# Recognition of a DUF5666 domain by a helical minibinder

A histidine directly following two prolines marked the site studied on a DUF5666 domain-containing protein from Alphaproteobacteria. The site comprised several loops and a short helical stretch, and its partner was a 90-residue minibinder.

Target sequence: MFLLGAGASFLTLPALAHHGWRWAEDGQFELTGLIREIYIGPPHGILEVDVDGVMWRVELGPPSRMRGAGLEEGTLNAGQEVLASGHRSKDRSENRMKAERITVAGITYDMYPNRSG

Starting binder: DFDLGAFADEAEQRRFYRRVRRDYRRAEYIFYNSRDERRLLRAQNATADVIEALWHLYESTGGTGELGRLARRLWAAAERLMAKYIRLLN

The two are predicted to dock like this:
Amino acid sequence: MFLLGAGASFLTLPALAHHGWRWAEDGQFELTGLIREIYIGPPHGILEVDVDGVMWRVELGPPSRMRGAGLEEGTLNAGQEVLASGHRSKDRSENRMKAERITVAGITYDMYPNRSG
Amino acid sequence: DFDLGAFADEAEQRRFYRRVRRDYRRAEYIFYNSRDERRLLRAQNATADVIEALWHLYESTGGTGELGRLARRLWAAAERLMAKYIRLLN
């Protein structure tokens, strides 16, 4: 663990405390559900995922991160089951998470390989 | 690391743009001129901060005007630089 965390000037937190992650909890969170809608593009990808009838907004990485992980147009299709691993919103009234990696059809696409291992 | 709060006026937005652009240029310079893995990893992280900061700025302009266009263009360049860092370091 390095002291480069949130607020970088402190060097007190894990390397994963970026400003774009401040709305998400520090704890790991996973969900599994069916992909209903897919957006691939700036500022980052978005999946709308049906988890037992509850819709979740699963935010993916920016285009560079998605391409680096092997996620391109056509890699994902509505109706597929997805396992998303990352961090859920600190606002528990919303069903929203930021995914570090997703698994579809047995393949894991890791958009943030240096984050949380 | 950038403060992503609201901007008081266009002058503040423009100063922010210039600061982020400076950091982008340094990260780009490091990519092409350093063989030090630790320096490259730090510059990759800086590039991530630049990407986030530029989209924040872009949104603050409503996606319009000279600053909106500048932010969007530099954001695209920073995304390309990040792609290069990812290939180099992964």

All structures and effects described here came from models, and none was checked by experiment. Each mutant was compared with the reference, the best design up to that point.

## 1. p.Asn45Ser

Asn45, in the binder's second helix, had no steady contact with the target. With serine in its place, predicted affinity fell sharply, and the complex could not be modelled with confidence. The contacts did not explain this loss.

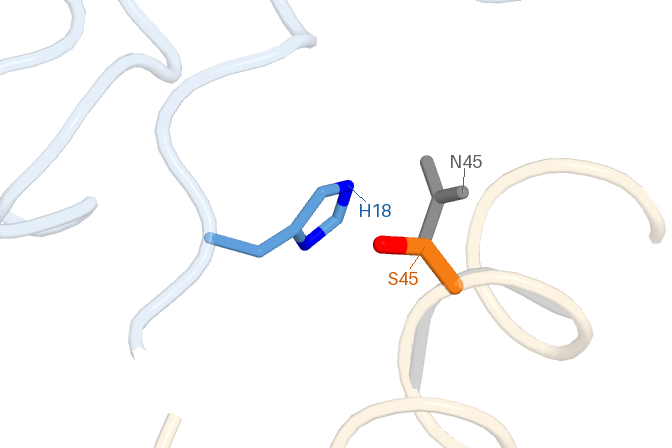
p.Asn45Ser near target His18, with the old side chain in gray, the new one in orange and the target in blue. In every panel, a dashed line is a polar contact in that particular model; a bond that most other predictions lack is treated as absent in the text.

## 2. p.Asp1Tyr

Asp1, in the binder's N-terminal loop, lay against target His19 and hydrogen-bonded to it. Tyrosine was computed to be strongly unfavorable. No reliable binding mode emerged, perhaps because the bulky, neutral ring could not reproduce the carboxylate's interaction.

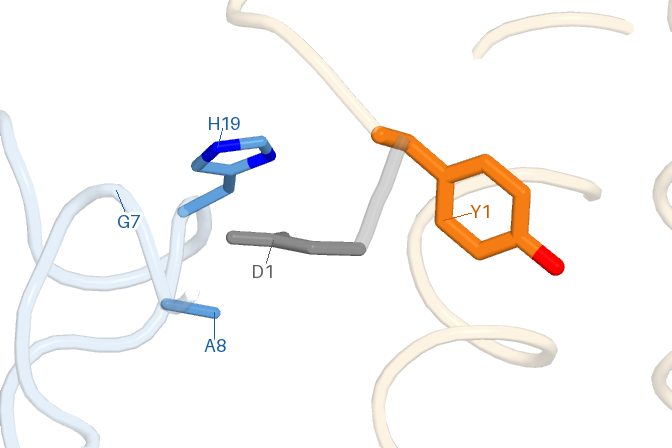
p.Asp1Tyr with target Gly7, Ala8 and His19.

## 3. p.Glu52Asp

Binder Glu52, in helix 2, rested against target Gly20. Shortening it by one methylene improved predicted binding, and this mutant became the reference. Asp52 hydrogen-bonded to the Gly20 backbone, while the binder shifted and its Asp1 let go of target His19. Glycine leaves its backbone accessible, and the shorter acid probably met it at a better distance.

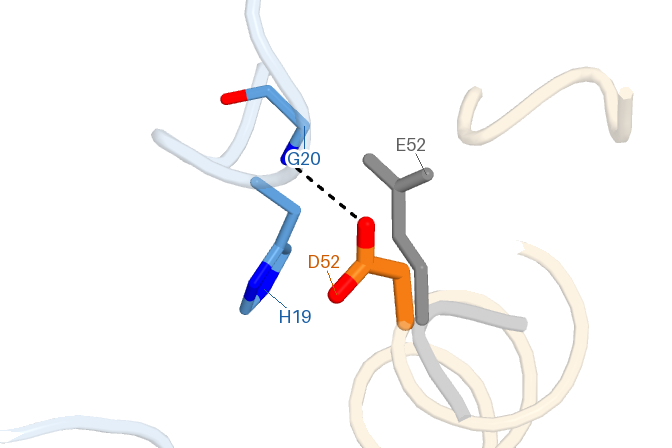
p.Glu52Asp beside target His19 and Gly20.

## 4. p.His56Trp + p.Glu59Gly

Both of these helix 2 residues faced target His19: His56 grazed it, and Glu59 formed a hydrogen bond with it. The paired substitutions were expected to reduce affinity greatly, and the binder's placement became uncertain. Glycine removed a hydrogen-bonding group and may have loosened the helix, while tryptophan may have crowded the target loop, but their effects could not be separated.

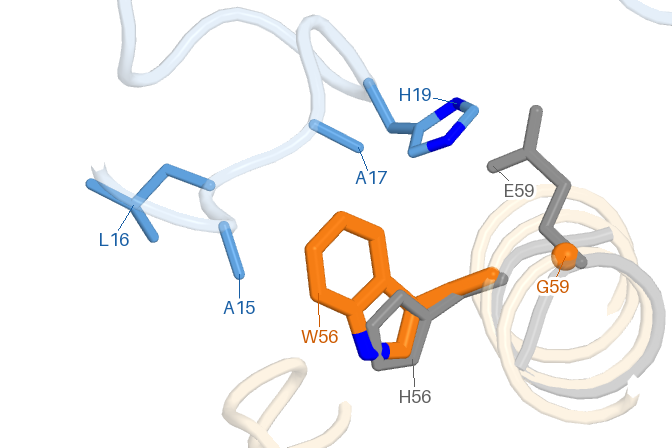
p.His56Trp + p.Glu59Gly with target Ala15, Leu16, Ala17 and His19.

## 5. p.Arg72Pro

Arg72, in the binder's third helix, only brushed target Pro42. Predicted binding was severely reduced with proline, and no dependable complex was obtained. Proline lacks the amide hydrogen that a helix needs, so distortion of the binder was a likelier cause than loss of the marginal contact.

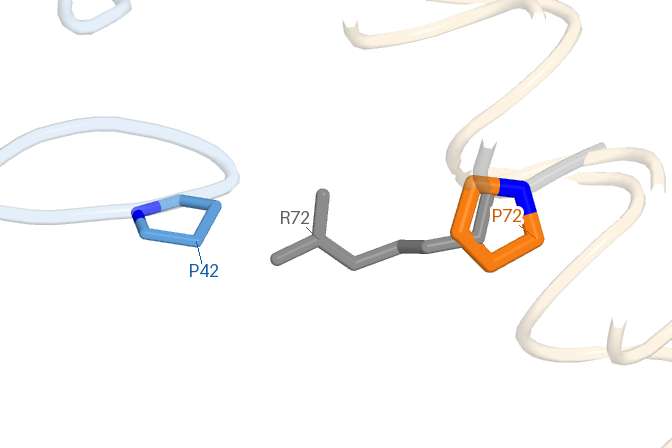
p.Arg72Pro near target Pro42.

## 6. p.Glu59Lys

This substitution reversed the charge of binder Glu59, the hydrogen-bond partner of target His19, and left binder His56 intact. It was expected to hurt badly. The model found no convincing arrangement, suggesting that lysine could not stand in for an acceptor beside the histidine. Loss of the same acid may have contributed in mutant 4.

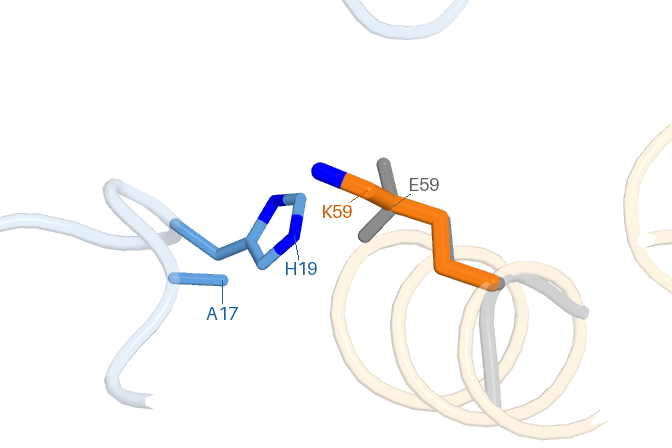
p.Glu59Lys with target Ala17 and His19.

## 7. p.Glu79Asp

From helix 3, Glu79 pressed against target Ser64 and hydrogen-bonded to both its side chain and its backbone. Predicted affinity fell steeply with aspartate, leaving the binding mode unresolved. Since the charge was preserved, reach probably mattered: the shorter acid may have stopped short of the donors at the start of the target helix.

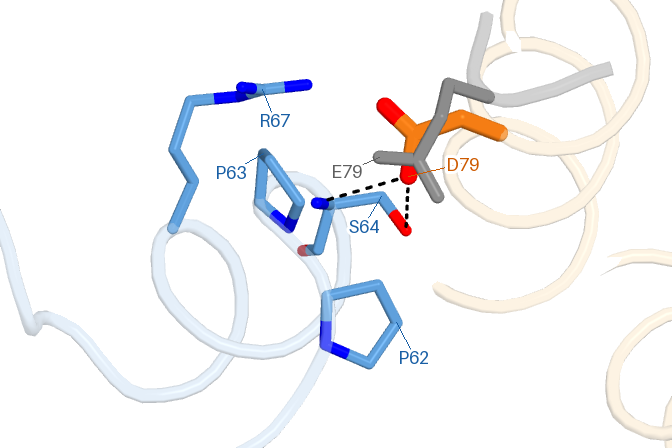
p.Glu79Asp with target Pro62, Pro63, Ser64 and Arg67.

## 8. p.Arg72Tyr

Tyrosine replaced binder Arg72, which had a glancing contact with target Pro42. Predicted binding was essentially unchanged, and the reference was retained. The binder shifted, and Tyr72 found no lasting partner. This tolerance supported the idea that proline had disturbed the backbone and that arginine itself was dispensable.

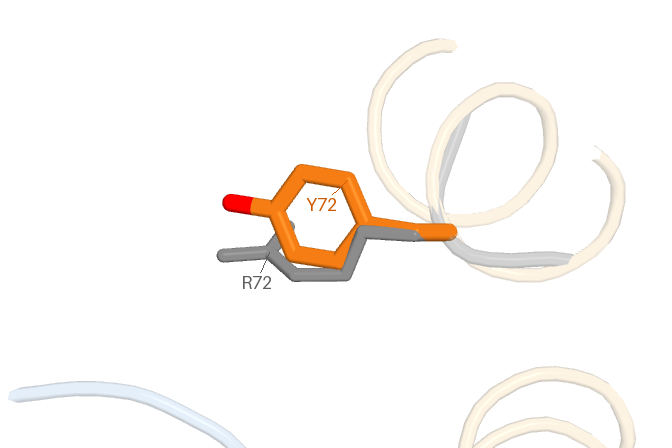
p.Arg72Tyr, with no target residue close enough to be drawn.

## 9. p.Asp52Ala

Binder Asp52, hydrogen-bonded to the backbone of target Gly20, was cut back to alanine. The change was computed to be highly unfavorable. No trustworthy interface remained, plausibly because a methyl group could not accept that bond.

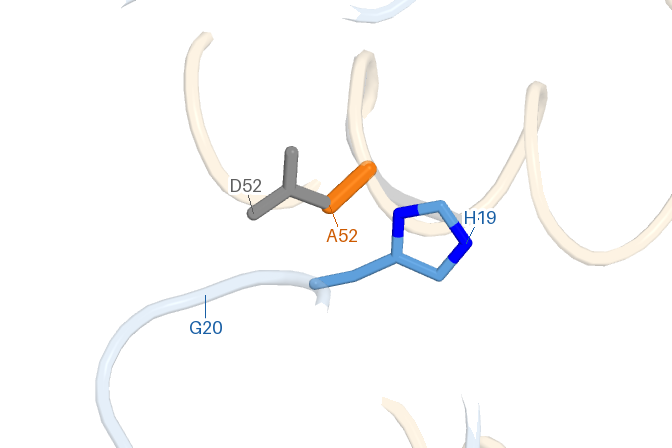
p.Asp52Ala beside target His19 and Gly20.

## 10. p.Asp52Leu

Leucine offered a branched shape like that of binder Asp52, but with hydrocarbon where the acid had met target Gly20. Predicted binding was greatly reduced, and the binder could not be placed reliably. Together with the alanine mutant, this suggested that the position needed a polar acceptor and that filling the space was insufficient.

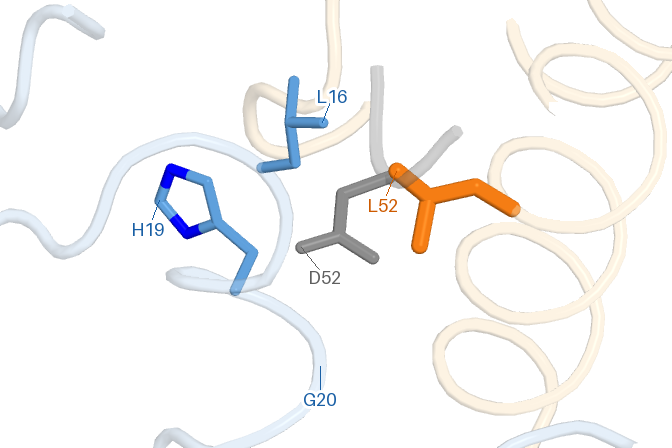
p.Asp52Leu with target Leu16, His19 and Gly20.

## 11. p.Ala83Asp

Ala83, in binder helix 3, made only light contact with target Ser64. With aspartate, predicted affinity rose, and the substitution was carried forward. Asp83 formed a salt bridge with target Arg67. One turn away, binder Glu79 gained its own bridge to Arg67 and a contact with target Pro63, so the two acids appeared to hold the arginine jointly.

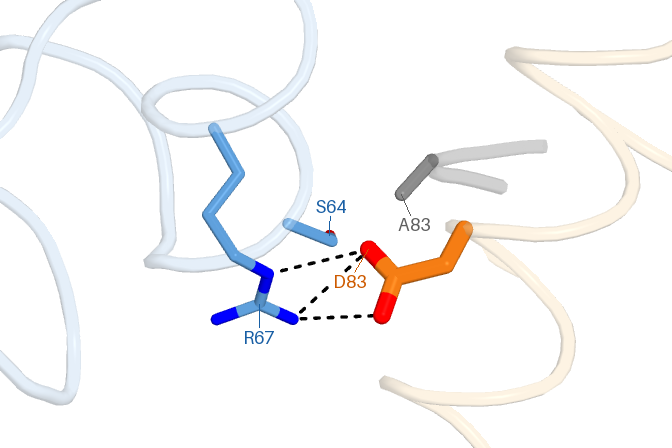
p.Ala83Asp with target Ser64 and Arg67.

## 12. p.Phe2Tyr

The backbone of binder Phe2 had bonded to target His19 in the starting design, but in the reference this loop residue had no persistent contact. Adding a hydroxyl left predicted binding about the same, and the change was not kept. Tyr2 was equally unengaged, which probably explained the tolerance. Elsewhere, binder Asn90 gained a contact with target Pro113.

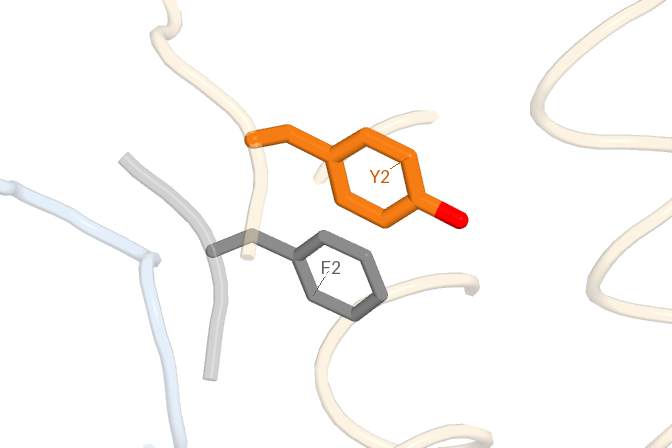
p.Phe2Tyr, with no target residue near enough to be shown.

## 13. p.Glu37Arg + p.Arg72Tyr

In the reference, neither Glu37 in helix 2 nor Arg72 in helix 3 touched the target steadily. The two substitutions together were expected to enhance affinity, and both entered the reference. Arg37 just reached target Asn114, Tyr72 made no steady contact, and binder Trp75 lost its packing against target Pro63. The earlier neutrality of p.Arg72Tyr hinted at a role for Arg37, but that substitution was never examined alone, and the contacts explained little.

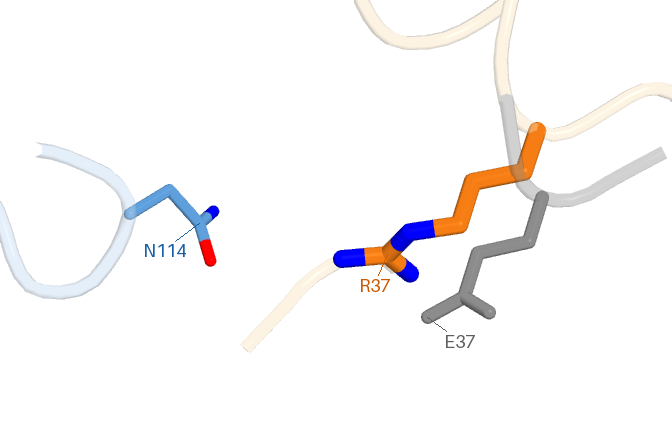
p.Glu37Arg near target Asn114.

## 14. p.Ala48Asp

Ala48, one turn from Asp52 in binder helix 2, lacked a regular target partner. Aspartate was computed to be favorable and was retained. It formed a salt bridge with target Arg65, and the binder repositioned: its Ile51 met target Pro62, its Asp52 hydrogen-bonded to target His44, and its Trp75 regained target Pro63, although its Ile86 left target Ser64. Pairing a second arginine probably helped seat the neighboring side chains.

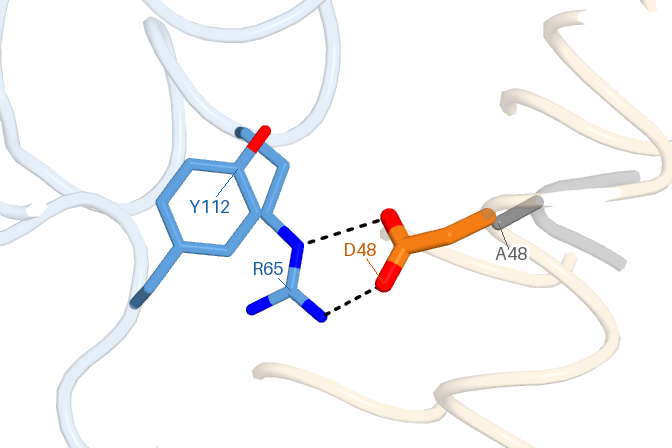
p.Ala48Asp with target Arg65 and Tyr112.

## 15. p.Asp83Glu

Binder Asp83, paired with target Arg67, was lengthened by one methylene. Predicted affinity held roughly level, so the reference stood. Glu83 kept the bridge and touched target Ser64, but binder Glu79 lost its bridge to Arg67, and binder Trp75 parted from target Pro63. The gain and losses may have cancelled.

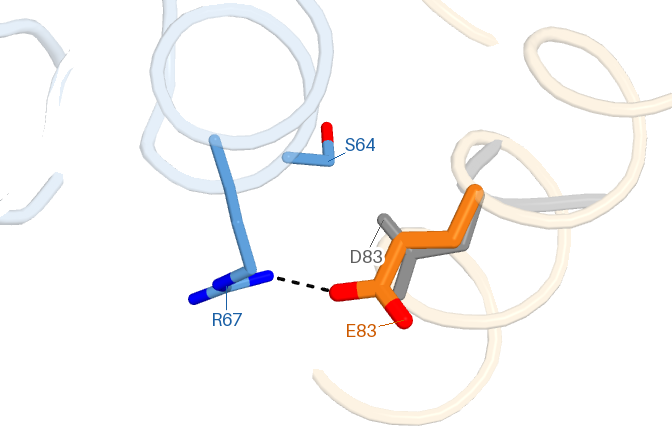
p.Asp83Glu with target Ser64 and Arg67.

## 16. p.Asp48Glu + p.Asn90Thr

Binder Asp48 paired with target Arg65, while the C-terminal Asn90 lay against target Pro113 and hydrogen-bonded to target Asn114. The double substitution was computed to be about neutral and was not adopted. Glu48 kept the bridge, contacted target Pro62 and Tyr112, and hydrogen-bonded to the latter, whereas Thr90 merely skimmed Pro113. Binder Ile51, Trp75 and Met82 lost contacts with target Pro62, Pro63 and Arg65, respectively. These changes may have offset one another, but neither substitution was isolated.

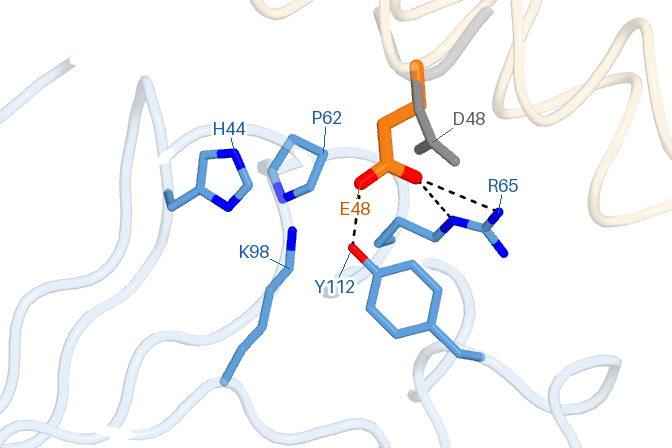
p.Asp48Glu with target His44, Pro62, Arg65, Lys98 and Tyr112.

## The resulting interface

The best design was mutant 14, carrying p.Glu37Arg + p.Ala48Asp + p.Glu52Asp + p.Arg72Tyr + p.Ala83Asp. Its predicted binding was greatly improved over the start, and its interface was modelled with confidence.

Final binder: DFDLGAFADEAEQRRFYRRVRRDYRRAEYIFYNSRDRRRLLRAQNATDDVIDALWHLYESTGGTGELGRLAYRLWAAAERLMDKYIRLLN

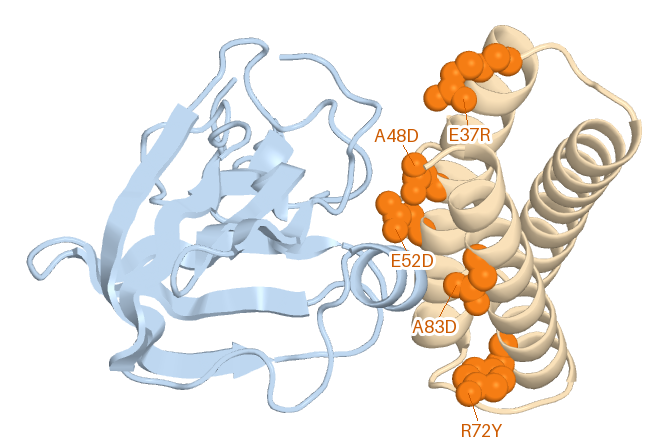
The whole final complex, with the target in pale blue, the binder in pale orange and the side chains that differ from the start as orange spheres.

The predictions favored a binder that placed acids around a hydrophobic patch. In that patch, binder Trp55 covered target Pro42 and Pro43, Trp75 covered Pro42 and Pro63, and Ile51 met Pro62, while binder Met82 and Ile86 lay along the target helix. These residues were never varied, so their importance was inferred from contacts alone.

Acids at binder positions 48 and 83 complemented target Arg65 and Arg67, and either aspartate or glutamate could form those bridges. Length mattered more for the hydrogen bonds: the models preferred aspartate at 52, facing target Gly20 or later His44, and glutamate at 79, facing target Ser64. At the periphery, binder Arg37 and Asn90 both hydrogen-bonded to target Asn114 in the final model, and binder positions 2 and 72 tolerated tyrosine.

The binder changes that the predictions disfavored were nonpolar residues at 52, a shortened acid at 79, proline at 72 and lysine at 59, as well as glycine at 59 combined with tryptophan at 56. At least in the starting design, they also argued against tyrosine at 1 and serine at 45.